User: The target is a TonB C-terminal domain-containing protein from Flavobacterium, possibly just one domain of it: MKNYLFLFLCLLTQNLFSQENVDKKALKKEYFTTAEIDVKPEFPGGGEKMYSFIAKNYKIPESKEKIIGKIYIVFIVETDGSILDVKITKDIGHGTGEEAIRVIKMFPKWKPGEKNGEKVRVQYQIPISIN

The starting binder is a nanobody: DVQLVESGGGSVQAGGSLRLSCAASGRTDGTFWMAWFRQAPGKEREFVVAIIPYNDSTSYADSVKGRFTISVDNAKDTVYLQMNSLKPEDTAVYYCAAEGPSYGDSGGKDYWGLGTQVTVSS

Where does it sit?

Advisor: It covers target strands bearing Lys70, Tyr72, Gln123 and Gln125, a helical patch from Thr34 to Glu36, and nearby Lys40. All structures and binding outcomes here are predicted, not measured. Numbering runs sequentially along each chain, not by an antibody scheme. Mutations are always in the nanobody, made on the best design so far, called the template.

User: Mutating tyrosine 54 to glycine and serine 57 to lysine leaves binding about equal. True or false?

Advisor: False; predicted binding is far worse. In the template's CDR2, Tyr54 lies against target Tyr72 and Lys90, and Ser57 hydrogen-bonds to target Gln123. The mutant has no reliable pose, perhaps through lost aromatic packing or lysine's bulk and charge.

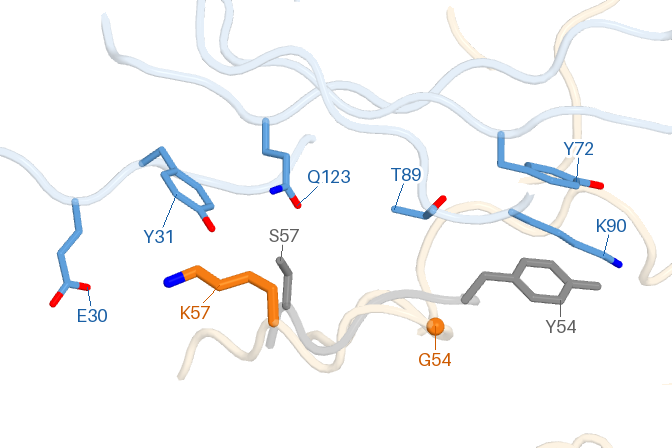
Tyrosine 54 to glycine and serine 57 to lysine (old side chains gray, new orange), near target Tyr72, Lys90 and Gln123 (blue). Dashes in these pictures mark polar contacts in a single prediction; the description keeps to bonds found in a majority of the models.

User: Does aspartate 29 to glutamate, with serine 57 to alanine, make the association less stable?

Advisor: Yes, it is predicted to be less stable. The pose shifts, and Glu29 in CDR1 touches target Lys70 without aspartate's salt bridge or backbone hydrogen bond to target Tyr72. Ala57 also loses the bond to target Gln123.

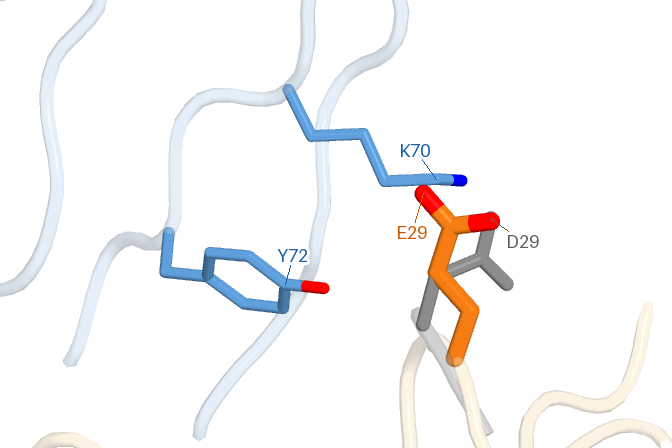
Aspartate 29 to glutamate, beside target Lys70 and Tyr72.

User: Is the mutant with tryptophan 33 to methionine and glutamate 99 to methionine a stronger binder?

Advisor: No, it is modelled as far weaker, with no dependable pose. Trp33 in CDR1 and Glu99 in CDR3 both hydrogen-bond to target Thr34, and Glu99 forms a salt bridge with target Lys40. Methionines probably cannot replace these polar contacts.

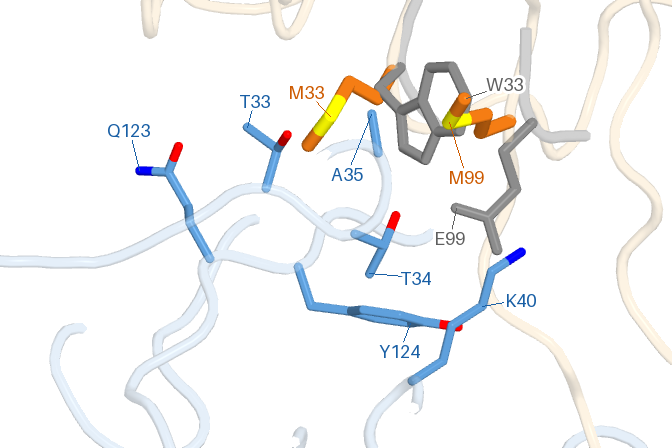
Tryptophan 33 and glutamate 99 to methionine, overlaid on the template pose near target Thr34 and Lys40.

User: I wonder whether serine 57 to histidine, with glycine 107 to histidine, weakens binding.

Advisor: Not weaker, just equivalent in the prediction, so the template stays. His57 trades the hydrogen bond for packing against target Tyr31 and Gln123. CDR3 position 107 makes no lasting contact either way.

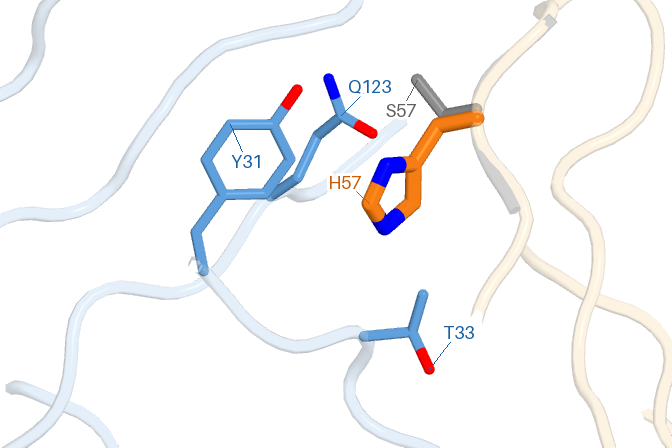
Serine 57 to histidine, near target Tyr31 and Gln123.

User: Aspartate 29 to proline plus tyrosine 54 to serine binds about like the template. True or false?

Advisor: False; computed binding is far worse, and the placement is uncertain. Proline cannot form the salt bridge to target Lys70, and serine lacks the ring that meets target Tyr72 and Lys90. Either loss could matter.

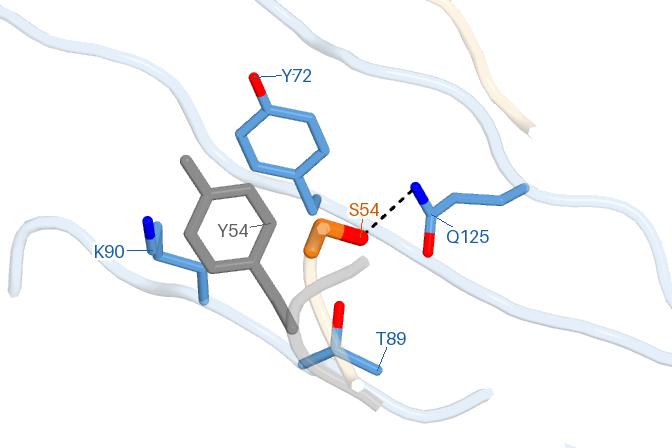
Tyrosine 54 to serine, near target Tyr72 and Lys90.

User: Do glutamate 99 to leucine and serine 106 to phenylalanine destabilize the complex?

Advisor: Yes, greatly, in the prediction, and no clear pose emerges. Leucine has no charge to pair with target Lys40. Ser106 in CDR3 only grazes target Glu42, Gly46 and Gly47, where a large ring might not fit.

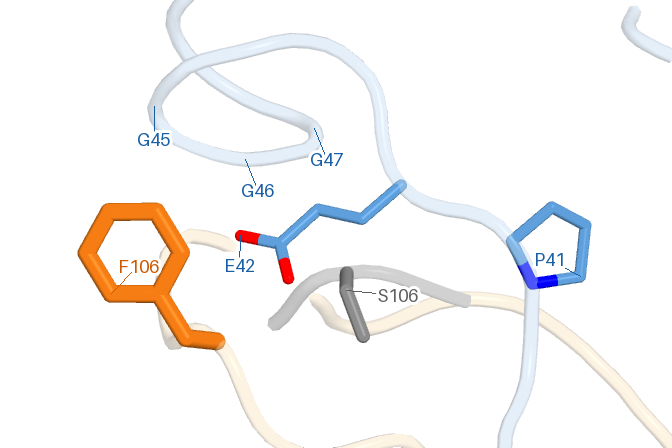
Serine 106 to phenylalanine, overlaid on the template pose near target Glu42, Gly46 and Gly47.

User: Does glutamate 99 to leucine with glycine 107 to tryptophan give a stronger binder?

Advisor: No, a weaker one is predicted, again without a trustworthy pose. Gly107 has no steady contact to lose, so the missing bonds from Glu99 to target Thr34 and Lys40 are a plausible cause, though not an isolated one.

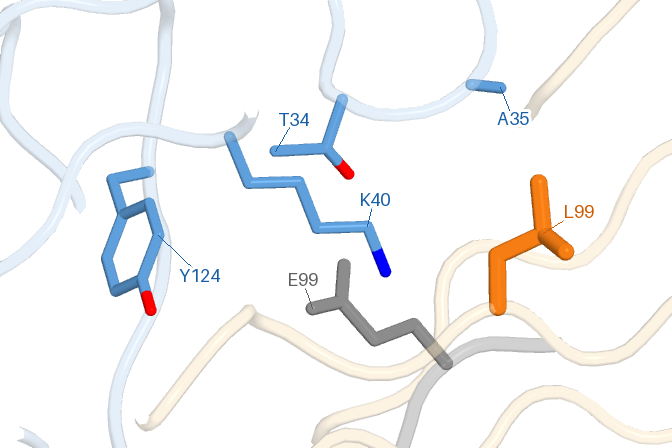
Glutamate 99 to leucine, near target Thr34 and Lys40.

User: Might serine 57 to histidine with serine 102 to proline make a weaker binder?

Advisor: Not weaker; predicted stronger, in fact, and this becomes the template. In CDR3, Pro102 rests on target Gly47, where serine has no steady contact, and Tyr103 now meets target Glu48. Proline may stiffen the loop usefully. His57 only brushes the target, though it may contribute. The gain comes despite lost contacts with target Tyr72, Gln123 and Tyr124.

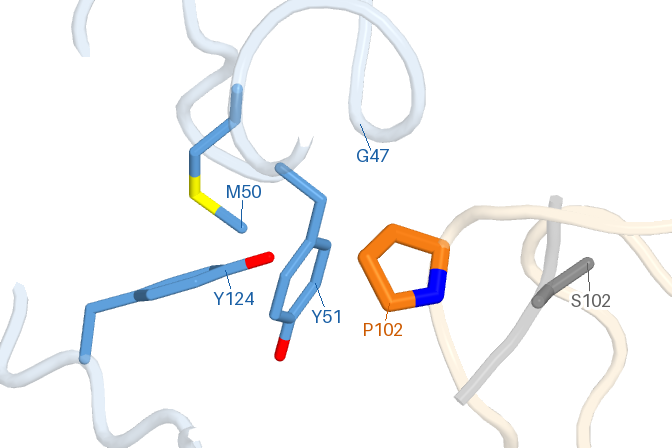
Serine 102 to proline, near target Gly47 and Tyr51.

User: Isoleucine 52 to phenylalanine plus glutamate 99 to lysine leaves binding about equal. True or false?

Advisor: False; expected binding is far worse, with no credible pose. Lysine would put a positive charge facing target Lys40, and phenylalanine may crowd the spot where Ile52 in CDR2 meets target Gln125.

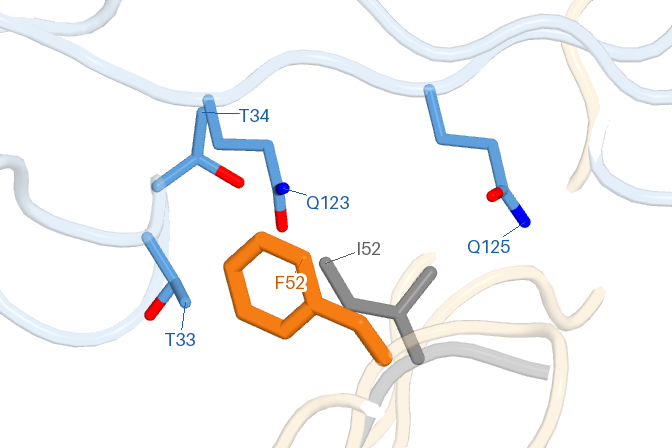
Isoleucine 52 to phenylalanine, overlaid on the template pose near target Thr33 and Gln125.

User: Do tryptophan 33 to leucine and alanine 35 to phenylalanine make the association less stable?

Advisor: No, modelled stability is about the same, and the template stays. Leu33 loses the hydrogen bond to target Thr34 but contacts target Thr33 and Ala35. Binder Phe35 presses on target Ala35, which the original alanine scarcely reaches, so the larger residue may compensate for the smaller.

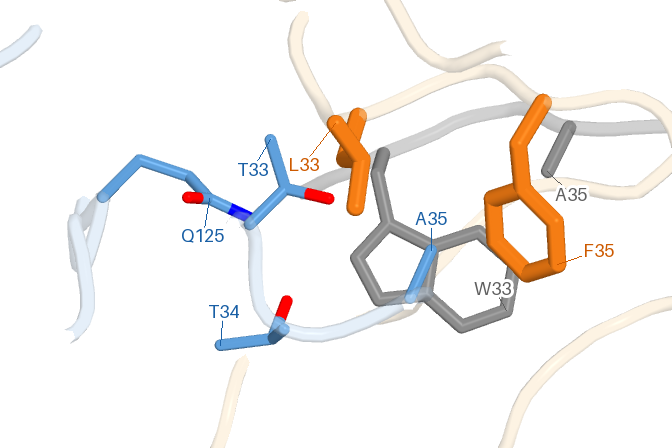
Tryptophan 33 to leucine and alanine 35 to phenylalanine, near target Thr33, Thr34 and Ala35.

User: Is the mutant with tryptophan 33 to methionine and alanine 50 to leucine stronger?

Advisor: No, it is predicted to be far weaker and cannot be placed reliably. Methionine lacks tryptophan's hydrogen-bond donor for target Thr34. Ala50 in CDR2 skims target Thr33 and Ala35, possibly leaving too little room for leucine.

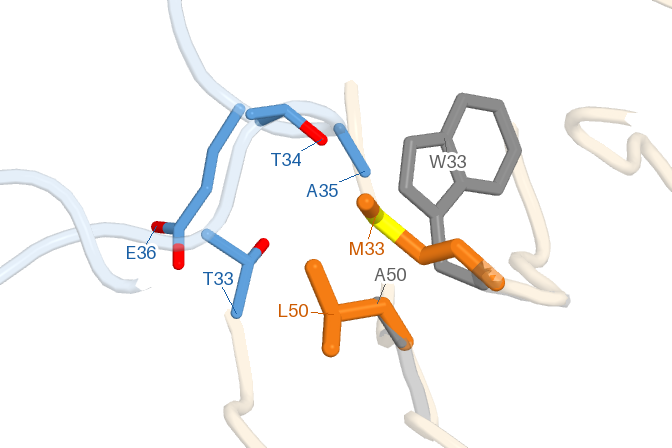
Tryptophan 33 to methionine and alanine 50 to leucine, overlaid on the template pose near target Thr33 through Glu36.

User: Can you tell me whether glycine 30 to aspartate with alanine 35 to leucine weakens binding?

Advisor: Yes, computed binding is far weaker, with the pose unresolved. Binder Gly30 has no steady contact, and binder Ala35 only a marginal one with target Ala35. The contacts don't explain this, especially as phenylalanine fits at 35 alongside Leu33.

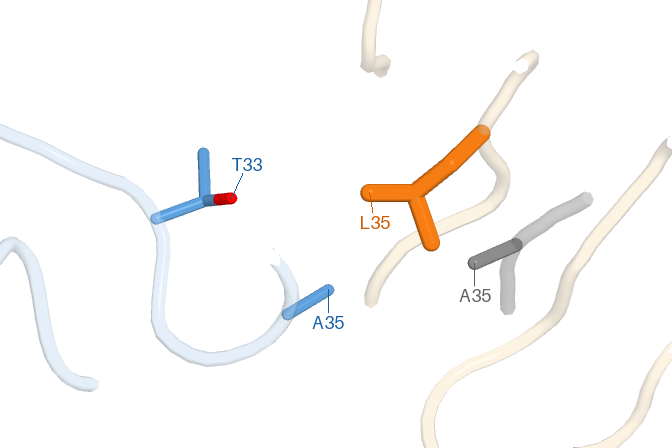
Alanine 35 to leucine, near target Thr33 and Ala35.

User: Isoleucine 52 to leucine plus serine 106 to asparagine binds about like the template. True or false?

Advisor: False; it is predicted to bind better and becomes the template. Leu52 lies against target Gln125 just as isoleucine does, and neither residue at 106 holds a contact, so the contacts leave the gain unexplained.

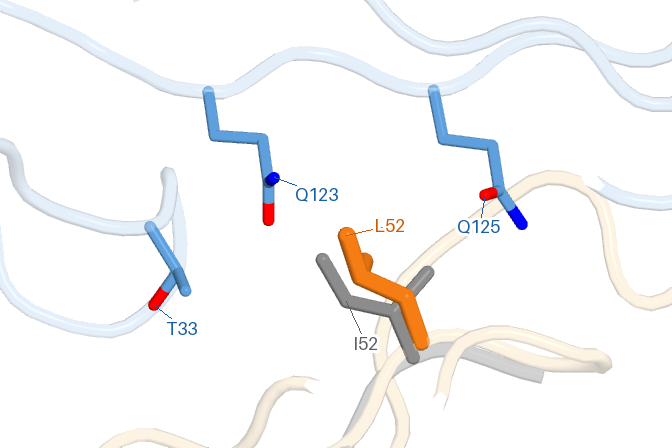
Isoleucine 52 to leucine, near target Thr33 and Gln125.

User: Do methionine 34 to arginine and serine 59 to valine destabilize the association?

Advisor: No, predicted stability is similar, and neither is kept. Binder position 34 makes no steady contact, while Val59 in CDR2 swaps a hydrogen bond to target Glu36 for packing. Leu52 moves from target Gln125 to Thr33, and Pro53 and Tyr54 each lose a contact. The exchanges may roughly cancel.

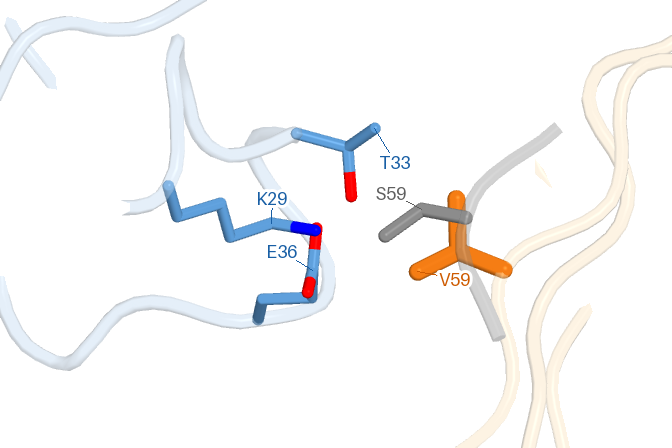
Serine 59 to valine, near target Thr33 and Glu36.

User: Does tryptophan 33 to serine with asparagine 55 to aspartate bind more strongly?

Advisor: No, more weakly in the prediction. Small Ser33 loses tryptophan's hold on target Thr34 and Ala35. Asp55 in CDR2 stays against target Thr89 and gains a salt bridge to target Lys87, but hydrogen bonds from binder positions 53 and 55 to target Gln125 disappear. The new charge pair apparently cannot cover the losses.

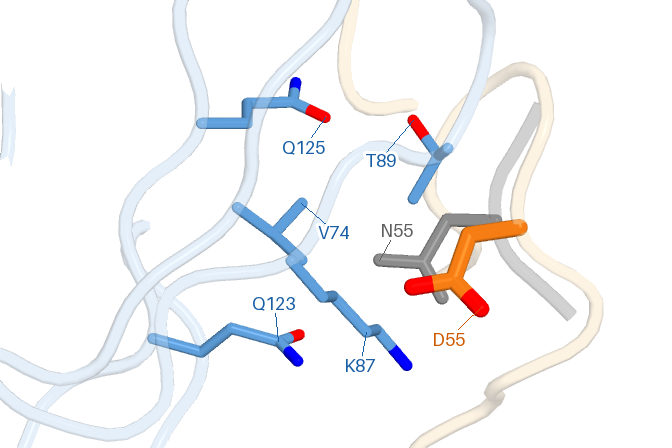
Asparagine 55 to aspartate, near target Lys87, Thr89 and Gln125.

User: I wonder if proline 53 to isoleucine with asparagine 55 to aspartate makes a weaker binder.

Advisor: Yes, it is modelled as weaker. Pro53 touches target Tyr72 and makes a backbone hydrogen bond to target Gln125; isoleucine does neither. The nanobody shifts, Asp55 hardly reaches target Lys87, and Glu99 loses its bond to target Thr34. Proline may help shape CDR2, but its effect is not isolated.

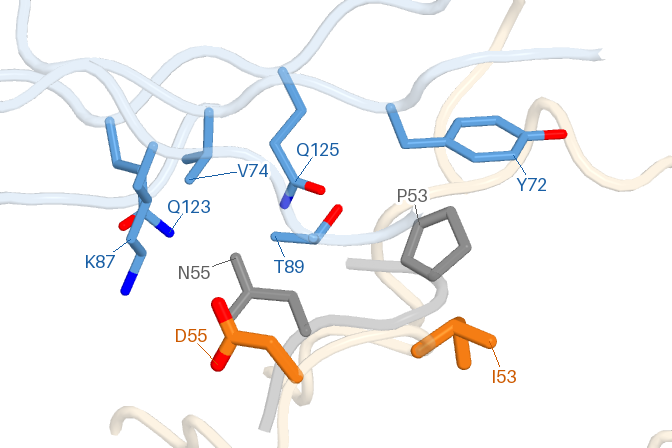
Proline 53 to isoleucine and asparagine 55 to aspartate, near target Tyr72, Lys87 and Gln125.

User: Histidine 57 to serine plus serine 59 to valine leaves binding about equal. True or false?

Advisor: False; predicted binding is better, making this the template. Ser57 gives up histidine's contact with target Tyr31, and Val59 packs against target Glu36 instead of hydrogen-bonding. Tyr54 leaves target Tyr72 for Val74 and a backbone hydrogen bond to Thr89, while binder Thr31 takes up Tyr72. Leu52 and Pro53 let go of target Gln125. Since the earlier Val59 mutant shows no gain, the benefit may depend on the combination.

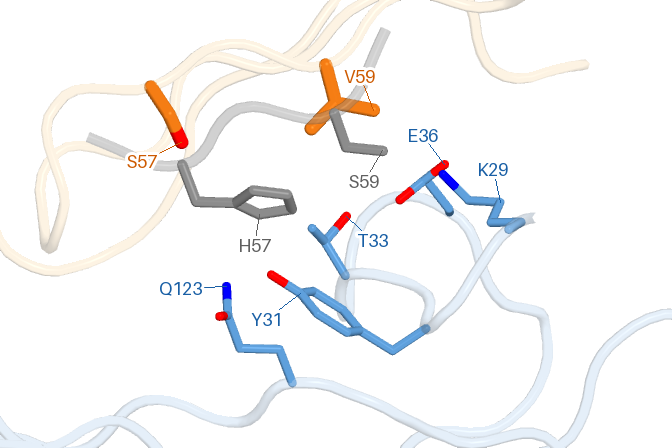
Histidine 57 to serine and serine 59 to valine, near target Tyr31 and Glu36.

User: Do tryptophan 33 to isoleucine and glycine 104 to arginine make the association less stable?

Advisor: Yes, far less stable by prediction, with no convincing pose. Isoleucine cannot supply the hydrogen bond to target Thr34, and arginine may distort CDR3 where Gly104's backbone bonds to target Glu48.

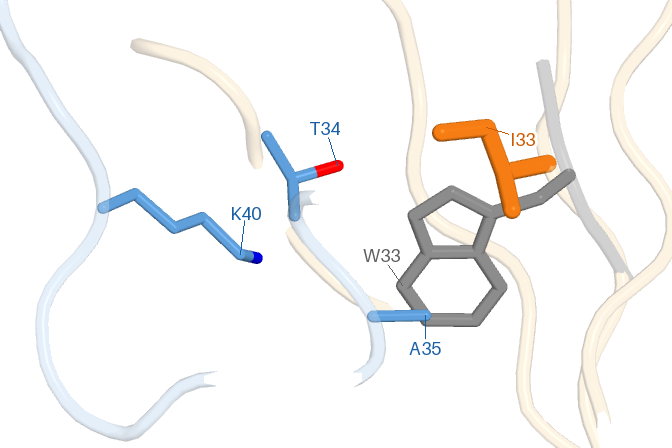
Tryptophan 33 to isoleucine, near target Thr34 and Ala35.

User: Which design is best overall?

Advisor: The one carrying Leu52, Val59, Pro102 and Asn106, with position 57 back to serine: DVQLVESGGGSVQAGGSLRLSCAASGRTDGTFWMAWFRQAPGKEREFVVAILPYNDSTVYADSVKGRFTISVDNAKDTVYLQMNSLKPEDTAVYYCAAEGPPYGDNGGKDYWGLGTQVTVSS

It is predicted to bind far better than the start, with moderate confidence in its interface.

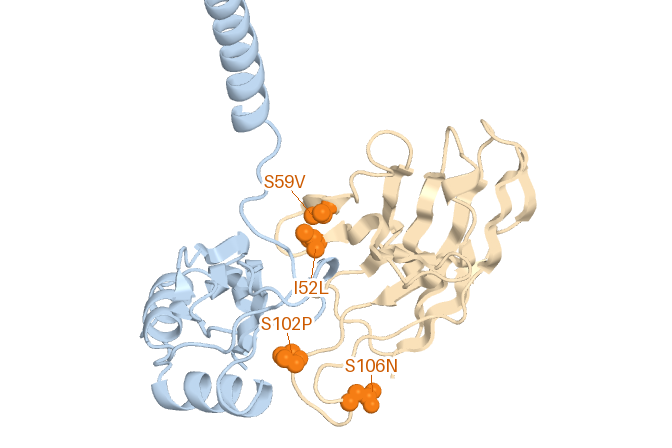
The final complex, target pale blue and nanobody pale orange, with side chains differing from the start as orange spheres.

User: What does this target want from a binder?

Advisor: The predictions favor acidic side chains facing its lysines: Asp29 for target Lys70, and Glu99 and Asp110 for target Lys40. They favor Trp33 hydrogen-bonding to target Thr34, with nonpolar Phe47, Leu52 and Val59 covering target Thr33, Ala35 and Glu36. Aromatic Tyr54 suits the strands, while Pro102, Tyr103 and Gly104 fit the target helix at Gly47 and Glu48 through packing and backbone bonds.

They disfavor mutants that replace Asp29, Pro53 or Glu99, shrink Tyr54, or replace Trp33, except for leucine paired with binder Phe35. Because every mutant carries two mutations, these single-position preferences remain inferences.